The starting design is a 63-residue minibinder that lays two helices against an acyltransferase from Clostridium fessum, or possibly one domain of that enzyme. All structures and outcomes here come from computational prediction, and real binding may differ.

Target sequence: MKILKFAKSFCATLFLKIRYGGACKIPWINSLKGHIDISIGKNAILTVMQYLISNGELHIRVSDNARISIGKNVFFNHNCSLTAKETIAIGDNVVIANNVVIVDHDHRFCSTGVTNGYTVAPVCIKENVWIGANSVILKGVTIGEGTVIAAGSIVNKSIPARELWGGVPAKCIKRL

Starting binder sequence: SERFEKLLEEFNEEMEKEFKEIMKAMKRGKNEGGSSRVYLLALFAFFFFFFRSFRAYLEAEER

Computed backbone of the complex, before any changes:
Amino acid sequence: MKILKFAKSFCATLFLKIRYGGACKIPWINSLKGHIDISIGKNAILTVMQYLISNGELHIRVSDNARISIGKNVFFNHNCSLTAKETIAIGDNVVIANNVVIVDHDHRFCSTGVTNGYTVAPVCIKENVWIGANSVILKGVTIGEGTVIAAGSIVNKSIPARELWGGVPAKCIKRL
Amino acid sequence: SERFEKLLEEFNEEMEKEFKEIMKAMKRGKNEGGSSRVYLLALFAFFFFFFRSFRAYLEAEER
Repeated sequence: MKILKFAKSFCATLFLKIRYGGACKIPWINSLKGHIDISIGKNAILTVMQYLISNGELHIRVSDNARISIGKNVFFNHNCSLTAKETIAIGDNVVIANNVVIVDHDHRFCSTGVTNGYTVAPVCIKENVWIGANSVILKGVTIGEGTVIAAGSIVNKSIPARELWGGVPAKCIKRL
Repeated sequence: SERFEKLLEEFNEEMEKEFKEIMKAMKRGKNEGGSSRVYLLALFAFFFFFFRSFRAYLEAEER
């Protein structure tokens, strides 16, 4: 049982190291369950510190020339998605619940609809942040250390440290 | 626990160094057309890295 669970995580890790080489800087010991879907574009880098935990269905896309960094002891529950066109940085000991989406970009649009290209702005999630299930973190957001995002939130602006925020769009609920 | 995190960092650095050397050796073997030697190296490398990583994993679980 232990060896089989480890073997799945080890093989997922090894595959990434072989597939992406120096573009995927990930530790050898991780807890990667279920389906792990990671793609890294040209001149892009994914850096992960010890010890990544995922319950499965983790989707990470690092677009050409983009960077994603993930700190120590970060936990992803089921079905989380990170897509970077420039930068997403996640600090140490961040806990991310089910079905969280983090993007550093948005499609450009005009009065007649979606147009070509993207607007981009980096996302930074500081250490010890807890992001509740079914939340979306939008481009240009910095979430300060120790902040909690209530489940079901759309975060469209930066949040100070040690606060509880929630809603659509997220608003401050209280200071922690 | 700081000592254990330091040991994991050293483990990862050593593994990464050895992995890079083995990947270089496998690439050289392919270029020289030695497919059976490349398969043997890949098999050895897999079990070498697997069991070292599993041992480190078990130690992490105990903490």

The binder's second helix sets F46, F49, F50, S53, F54 and Y57 against a greasy helical face of the target that includes I3, F6, A7, F10, C11 and L14. Its first helix meets the target's P27–W28–I29 loop and reaches K17, I18 and K72. Each trial makes one or more swaps in the baseline, the best design so far.

Trial 1 combines F19I and F49V. Binder F19 rests on target L14, K17, I18 and W28, and binder F49 on target F10 and W28. Predicted binding is greatly reduced, and the model finds no reliable placement for the binder. Smaller, branched side chains probably cannot cover the surface the rings did, though the two effects cannot be separated.

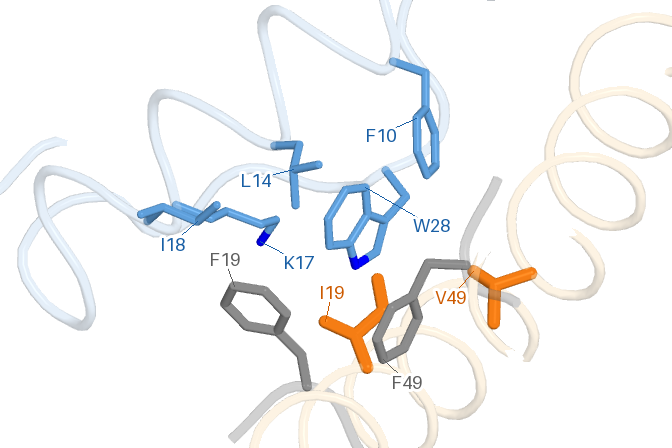
F19I and F49V beside target F10, L14, K17, I18 and W28, with old side chains in gray, new ones in orange and target residues in blue. These views use one predicted model apiece and draw its polar contacts as dashes; the discussion ignores those that don't recur across predictions.

Trial 2 makes E61R near the end of the second helix, where the glutamate has no consistent contact with the target. The variant ranks far lower, and its position becomes uncertain. The contacts do not explain this, although reversing a negative charge could be unfavorable against a target with several lysines at the site.

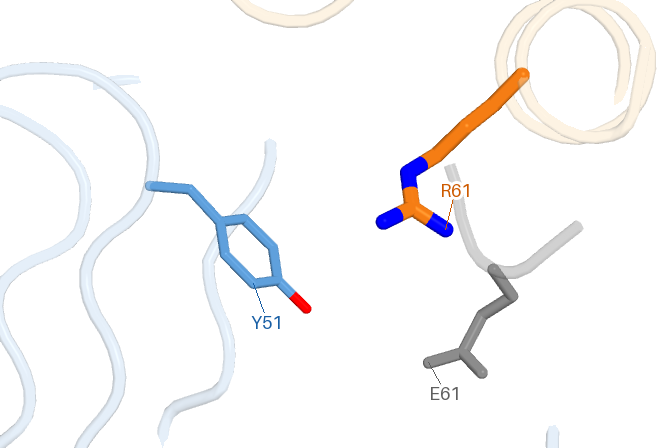
E61R near target Y51, with the variant superimposed on the baseline's pose.

Trial 3 introduces M15W, M23W and L58W. Binder M15 lies against target W28, M23 lies against target I18, and L58 only grazes target K2. The modelled interface deteriorates sharply, leaving no dependable arrangement. Bulky, rigid indoles may not fit where flexible side chains did.

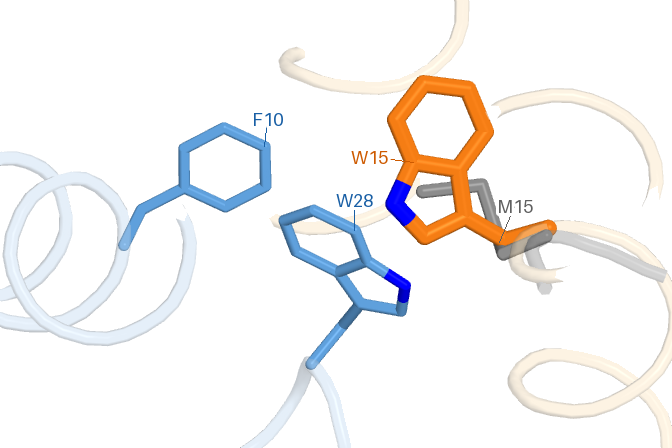
M15W with target F10 and W28.

Trial 4 pairs E16W with F46Y. Binder E16 forms a salt bridge with target K17 and a hydrogen bond to W28, while binder F46 nestles against target F10, C11 and L14. The modelled interaction gets much weaker, and the binder cannot be placed with confidence. Losing the carboxylate and pushing a hydroxyl into a nonpolar patch are both plausible causes.

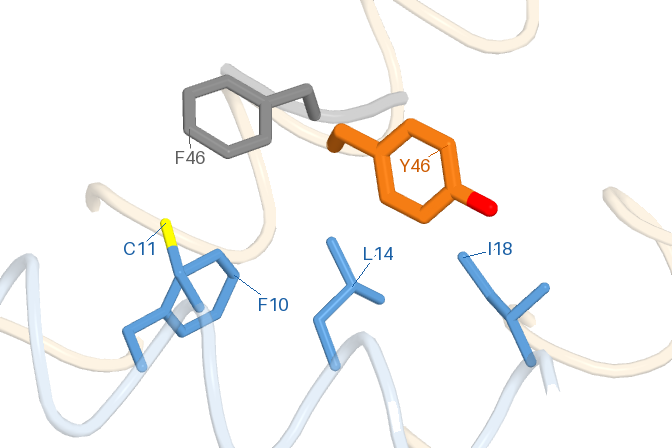
F46Y among target F10, C11, L14 and I18, with the variant overlaid on the baseline's pose.

Trial 5 makes F19D, F50L and F54A. Binder F19 covers the patch around target L14 and W28, F50 spans target I3, F6, A7 and F10, and F54 touches target I3 and F6. This design ranks far lower and has no well-defined pose. The likely cause is a broad loss of hydrophobic surface, compounded by a charge on a mostly greasy patch.

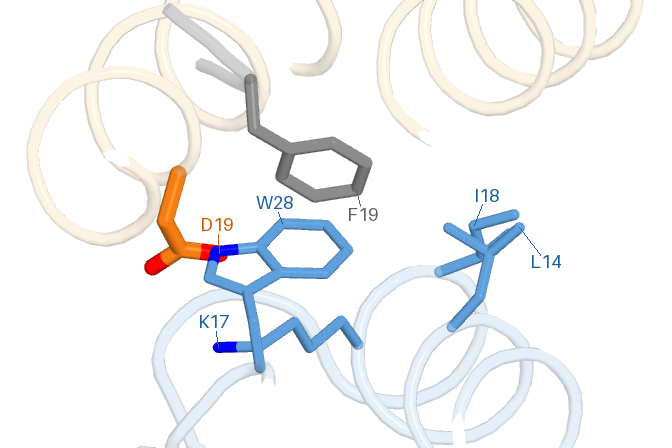
F19D facing target L14, K17, I18 and W28.

Trial 6 combines A45G, at a position with no lasting target contact, and F54Y, at the ring that meets target I3 and F6. Predicted binding is reduced. Y54 keeps both partners, adds target K2 and hydrogen-bonds to the I3 backbone, but binder F19, F46 and Y57 lose target I18, C11 and I29, respectively. Glycine may loosen the helix, but neither swap is tested alone.

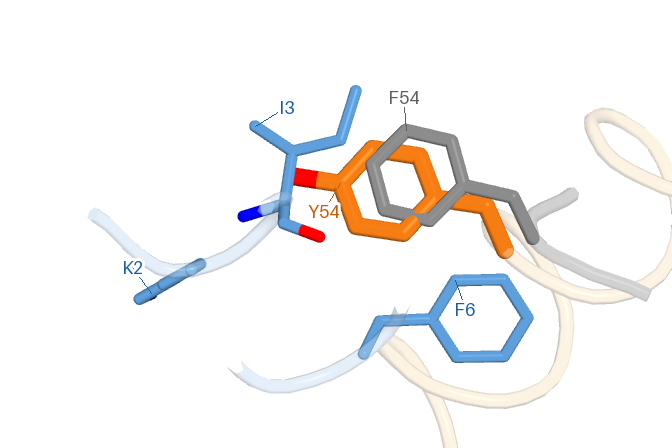
F54Y next to target K2, I3 and F6.

Trial 7 tests F49W, at the binder ring that sits against target F10 and W28. The modelled interface deteriorates. W49 retains those neighbors and reaches target L14, yet binder F46 parts from target C11, F50 from I3, and Y57 from I29. The larger ring seems to nudge the helix out of its fit, which new contacts at the edges do not repay.

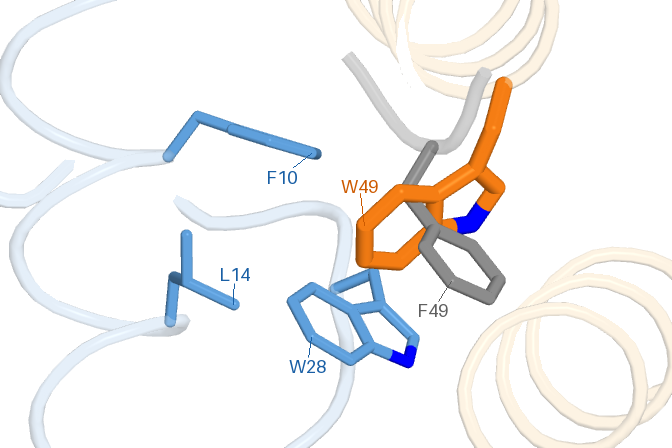
F49W with target F10, L14 and W28.

Trial 8 makes F11H, where the binder's phenylalanine leans on target I29. The variant ranks lower. H11 still touches I29, but binder F46 loses target C11 and binder F49 loses target F10. A smaller, more polar ring is probably a poorer partner for an isoleucine.

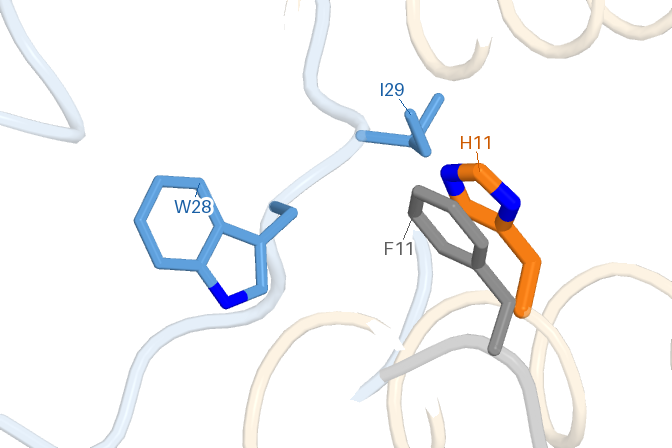
F11H beside target W28 and I29.

Trial 9 joins M15I and S53L. Binder M15 contacts target W28, and the small S53 tucks against target F6 and F10. The modelled interaction gets weaker. I15 stays on W28 and L53 extends to W28 and I29, while binder F11 and Y57 both lose target I29 and F46 loses C11. Leucine may crowd out its neighbors, though the isoleucine could also contribute.

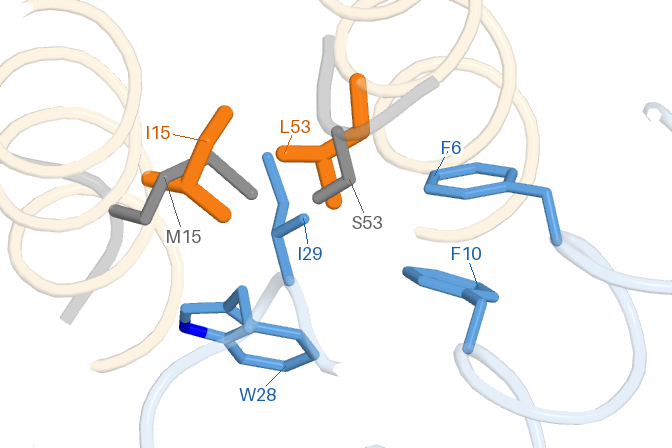
S53L and M15I with target F6, F10, W28 and I29.

Trial 10 tries S53R at the same serine beside target F6 and F10. Predicted binding is reduced. The binder shifts, R53 makes no stable contact, and binder F49 leaves target F10 and W28 as other phenylalanines move onto those residues. A long, charged side chain appears ill suited to this aromatic spot; together with the leucine variant, this suggests that room is limited.

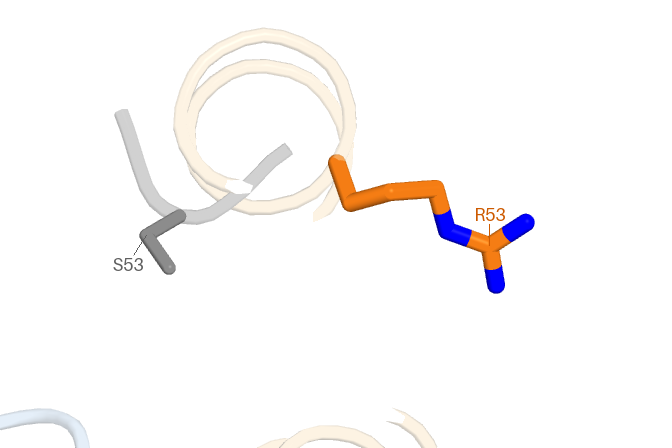
S53R with the previous binder superimposed on the new pose, where no target residue lies close enough to be drawn.

Trial 11 makes E9Y, N12S and A56G. Binder E9 forms a salt bridge with target K72, N12 touches target P27 and hydrogen-bonds to the W28 backbone, and A56 meets target I29. The design ranks far lower, with no trustworthy docking. The charge pair is removed, serine may be too short to reach the loop, and glycine tends to destabilize helices; any of these could matter.

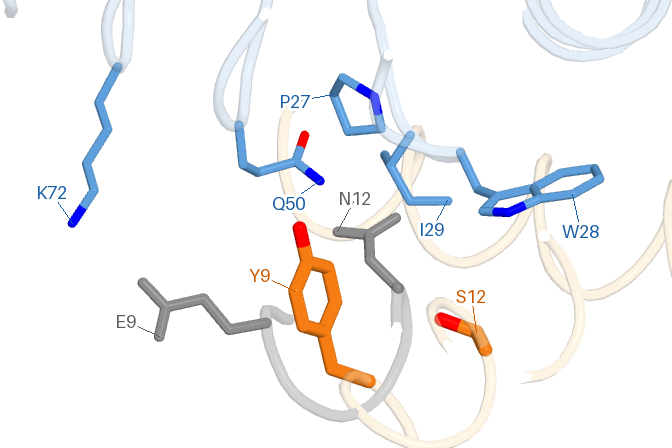
N12S and E9Y near target P27, W28, I29, Q50 and K72, with the variant overlaid on the baseline's pose.

Trial 12 pairs F54L, at the ring against target I3 and F6, with E59K, at a position that makes no regular target contact. The modelled interface improves, and both swaps enter the baseline. L54 keeps the same partners and K59 stays off the target, while binder F50 loses target I3 and A56 loosens from I29. The contacts offer no clear reason for the gain.

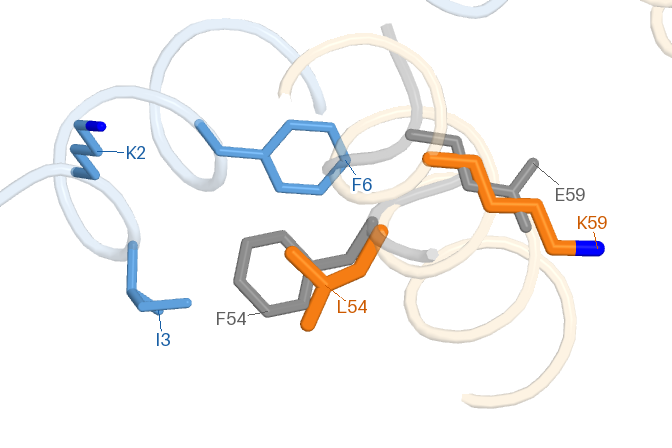
F54L and E59K, shown with target K2, I3 and F6.

Trial 13 introduces F19Q, F49M and Y57F. Binder F19 and F49 both touch target W28 along with the adjoining helix, and Y57 lies on target F6 and I29. Predicted binding is greatly reduced, and no convincing pose emerges. As in trial 1, giving up the rings at 19 and 49 is a likely cause, so little can be concluded about Y57F.

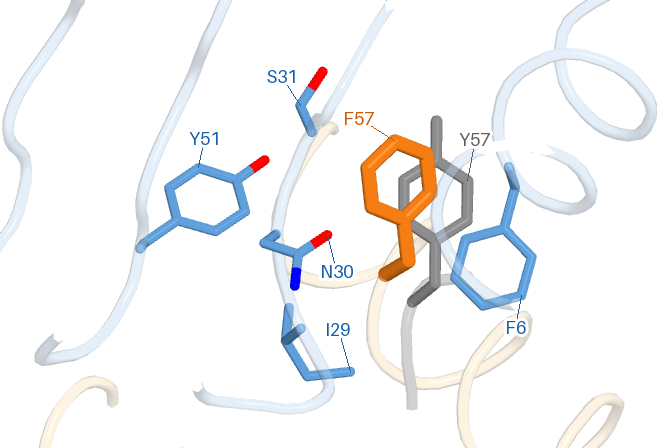
Y57F among target F6, I29, N30, S31 and Y51.

Trial 14 combines F4M, N12E and L54Y. Binder F4 has no persistent target contact, N12 holds the loop at target P27 and W28, and L54 meets target I3 and F6. The modelled interaction gets much weaker. E12 hydrogen-bonds to the backbone of both W28 and I29, Y54 keeps the leucine's partners, and binder F19 loses target I18. Partly burying a charge against the loop may cost more than the extra bonding returns, but the cause is not isolated.

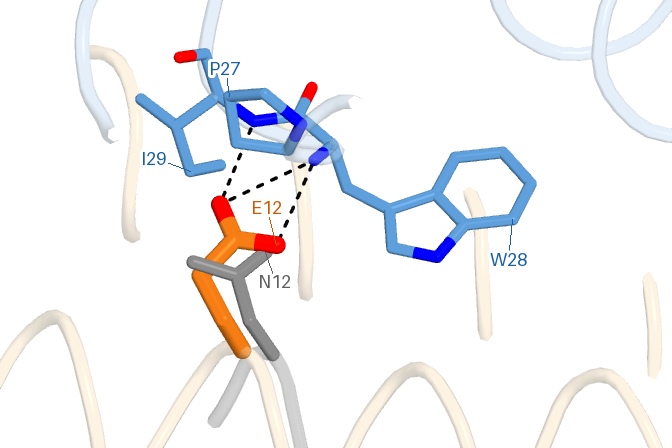
N12E against target P27, W28 and I29.

Trial 15 makes E5G, M15Y and F49Y. Binder E5 only brushes target Q50, K72 and N73, M15 contacts target W28, and F49 contacts target F10 and W28. The variant ranks far lower, and its placement is unresolved. The tyrosines may bring too much bulk and polarity around W28, and glycine may weaken the first helix.

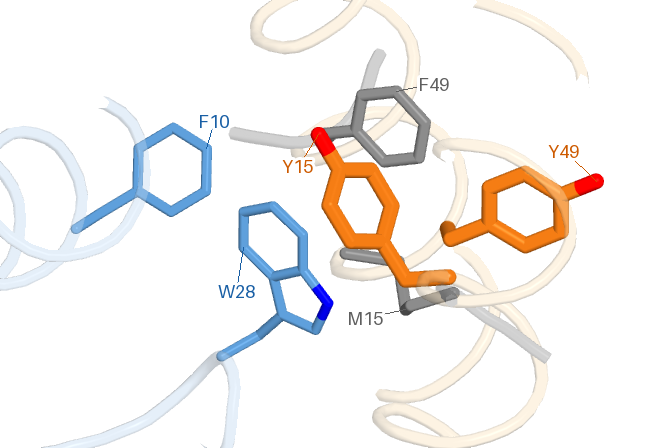
M15Y and F49Y with target F10 and W28.

Trial 16 pairs E5D, at that lightly touching glutamate, with F46M, at the ring on target F10, C11 and L14. The modelled interface deteriorates markedly. D5 contacts target Q50 and forms a backbone hydrogen bond with it, but M46 retains only L14. The lost aromatic packing is the likelier cause, although the swaps are not separated.

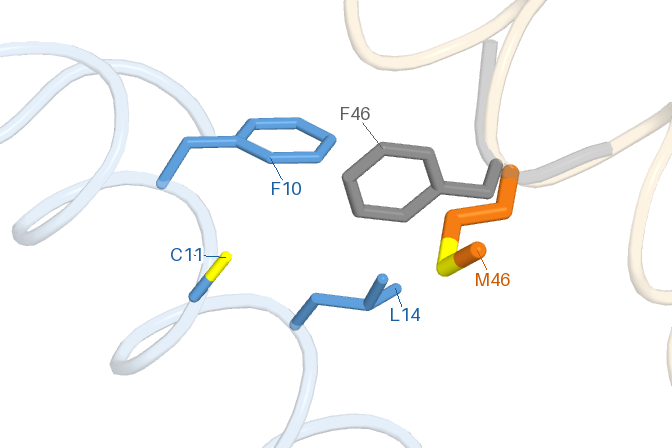
F46M beside target F10, C11 and L14.

Trial 17 makes L54F, returning the original ring to the position where leucine meets target I3 and F6. Predicted binding is reduced. F54 has the same partners, and binder F50 and A56 regain target I3 and I29, so the contacts do not account for the result. The comparison does show that leucine is favored over phenylalanine here, suggesting that F54L contributed in trial 12.

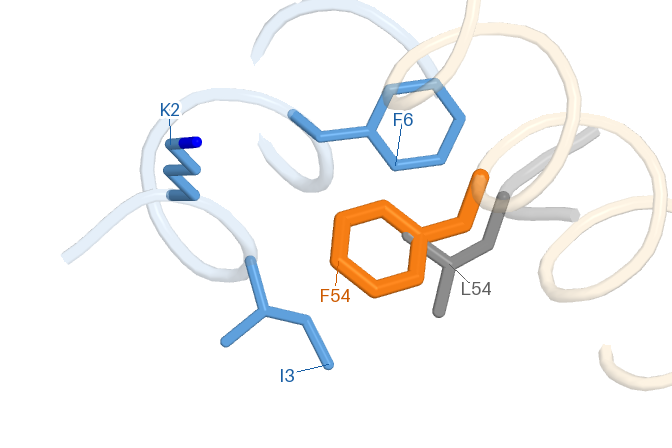
L54F with target K2, I3 and F6.

Trial 18 tests E16D, shortening the binder side chain that pairs with target K17 and hydrogen-bonds to W28. The modelled interaction gets stronger, and D16 joins the baseline. Both polar links survive, although binder S53 slips off target F6. Aspartate may hold the same partners with less flexibility to give up on binding.

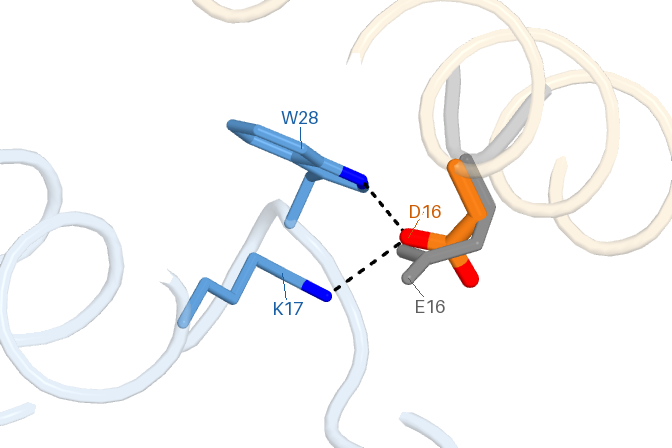
E16D with target K17 and W28.

Trial 19 combines L54Y, A56M and R63N. In this baseline, binder L54 touches target F6, A56 scarcely reaches target I29, and the terminal R63 has no sustained contact. The design ranks higher, and all three swaps are kept. Y54 covers target I3 and F6, M56 rests on I29, binder S53 returns to target F6, and Y57 adds target K2. Methionine plausibly fills space that alanine left open, but no swap can be credited alone, and Y54 also appeared in the lower-ranking trials 6 and 14.

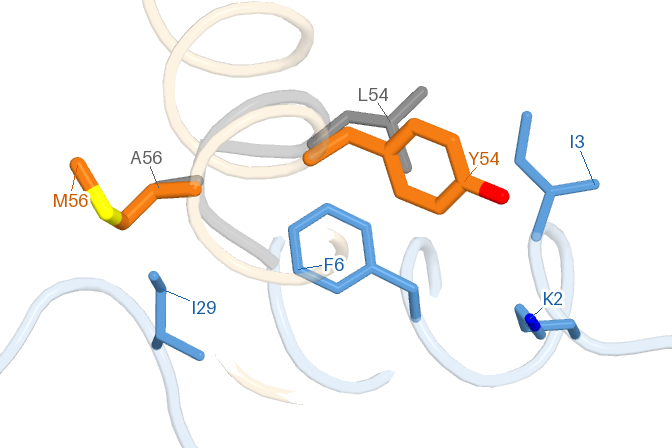
L54Y and A56M with target K2, I3, F6 and I29.

The design from trial 19 is the best overall. It carries E16D, F54Y, A56M, E59K and R63N relative to the start, ranks far higher, and has a confidently predicted interface.

Final binder sequence: SERFEKLLEEFNEEMDKEFKEIMKAMKRGKNEGGSSRVYLLALFAFFFFFFRSYRMYLKAEEN

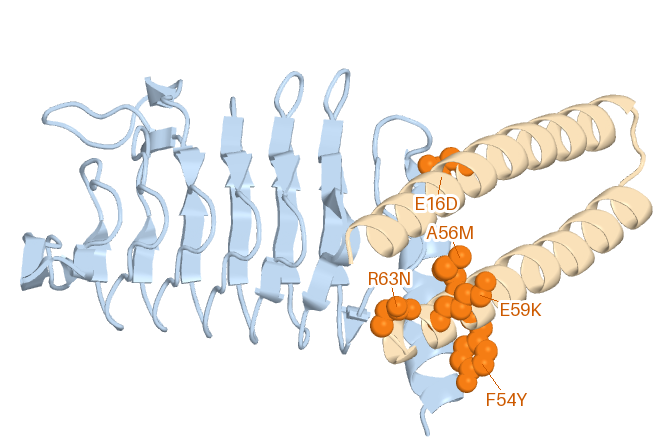
The final complex, with the target in pale blue, the binder in pale orange and side chains that differ from the start as orange spheres.

For this target, the predictions favor a closely fitted hydrophobic core. Binder F19, F46, F49 and F50 cover the target's helical face from I3 to I18, with F19, F49 and M15 also enclosing target W28. Every variant that changes one of these ranks lower, though only F49W is tested alone. Binder position 53 appears to need a small side chain against target F6 and F10. Target I29 is met by binder F11, which outranks histidine, and by M56 and Y57. Position 54 takes a sizeable, largely nonpolar side chain against target I3 and F6, with the preferred choice apparently depending on the other swaps.

Around that core, the predictions favor specific polar partners: a short acid at binder position 16 for target K17 and W28, and N12 for the loop backbone. In the final model, binder E5 takes over from E9 in pairing with target K72, and binder E61 forms a salt bridge with target K2. The changes to avoid are arginine at 53 or 61 and extra bulk at 49 and, on the less direct evidence of combined swaps, polar or smaller replacements for the core rings and glycine within the helices. Added contacts alone are a poor guide, since several variants gain them and still rank lower.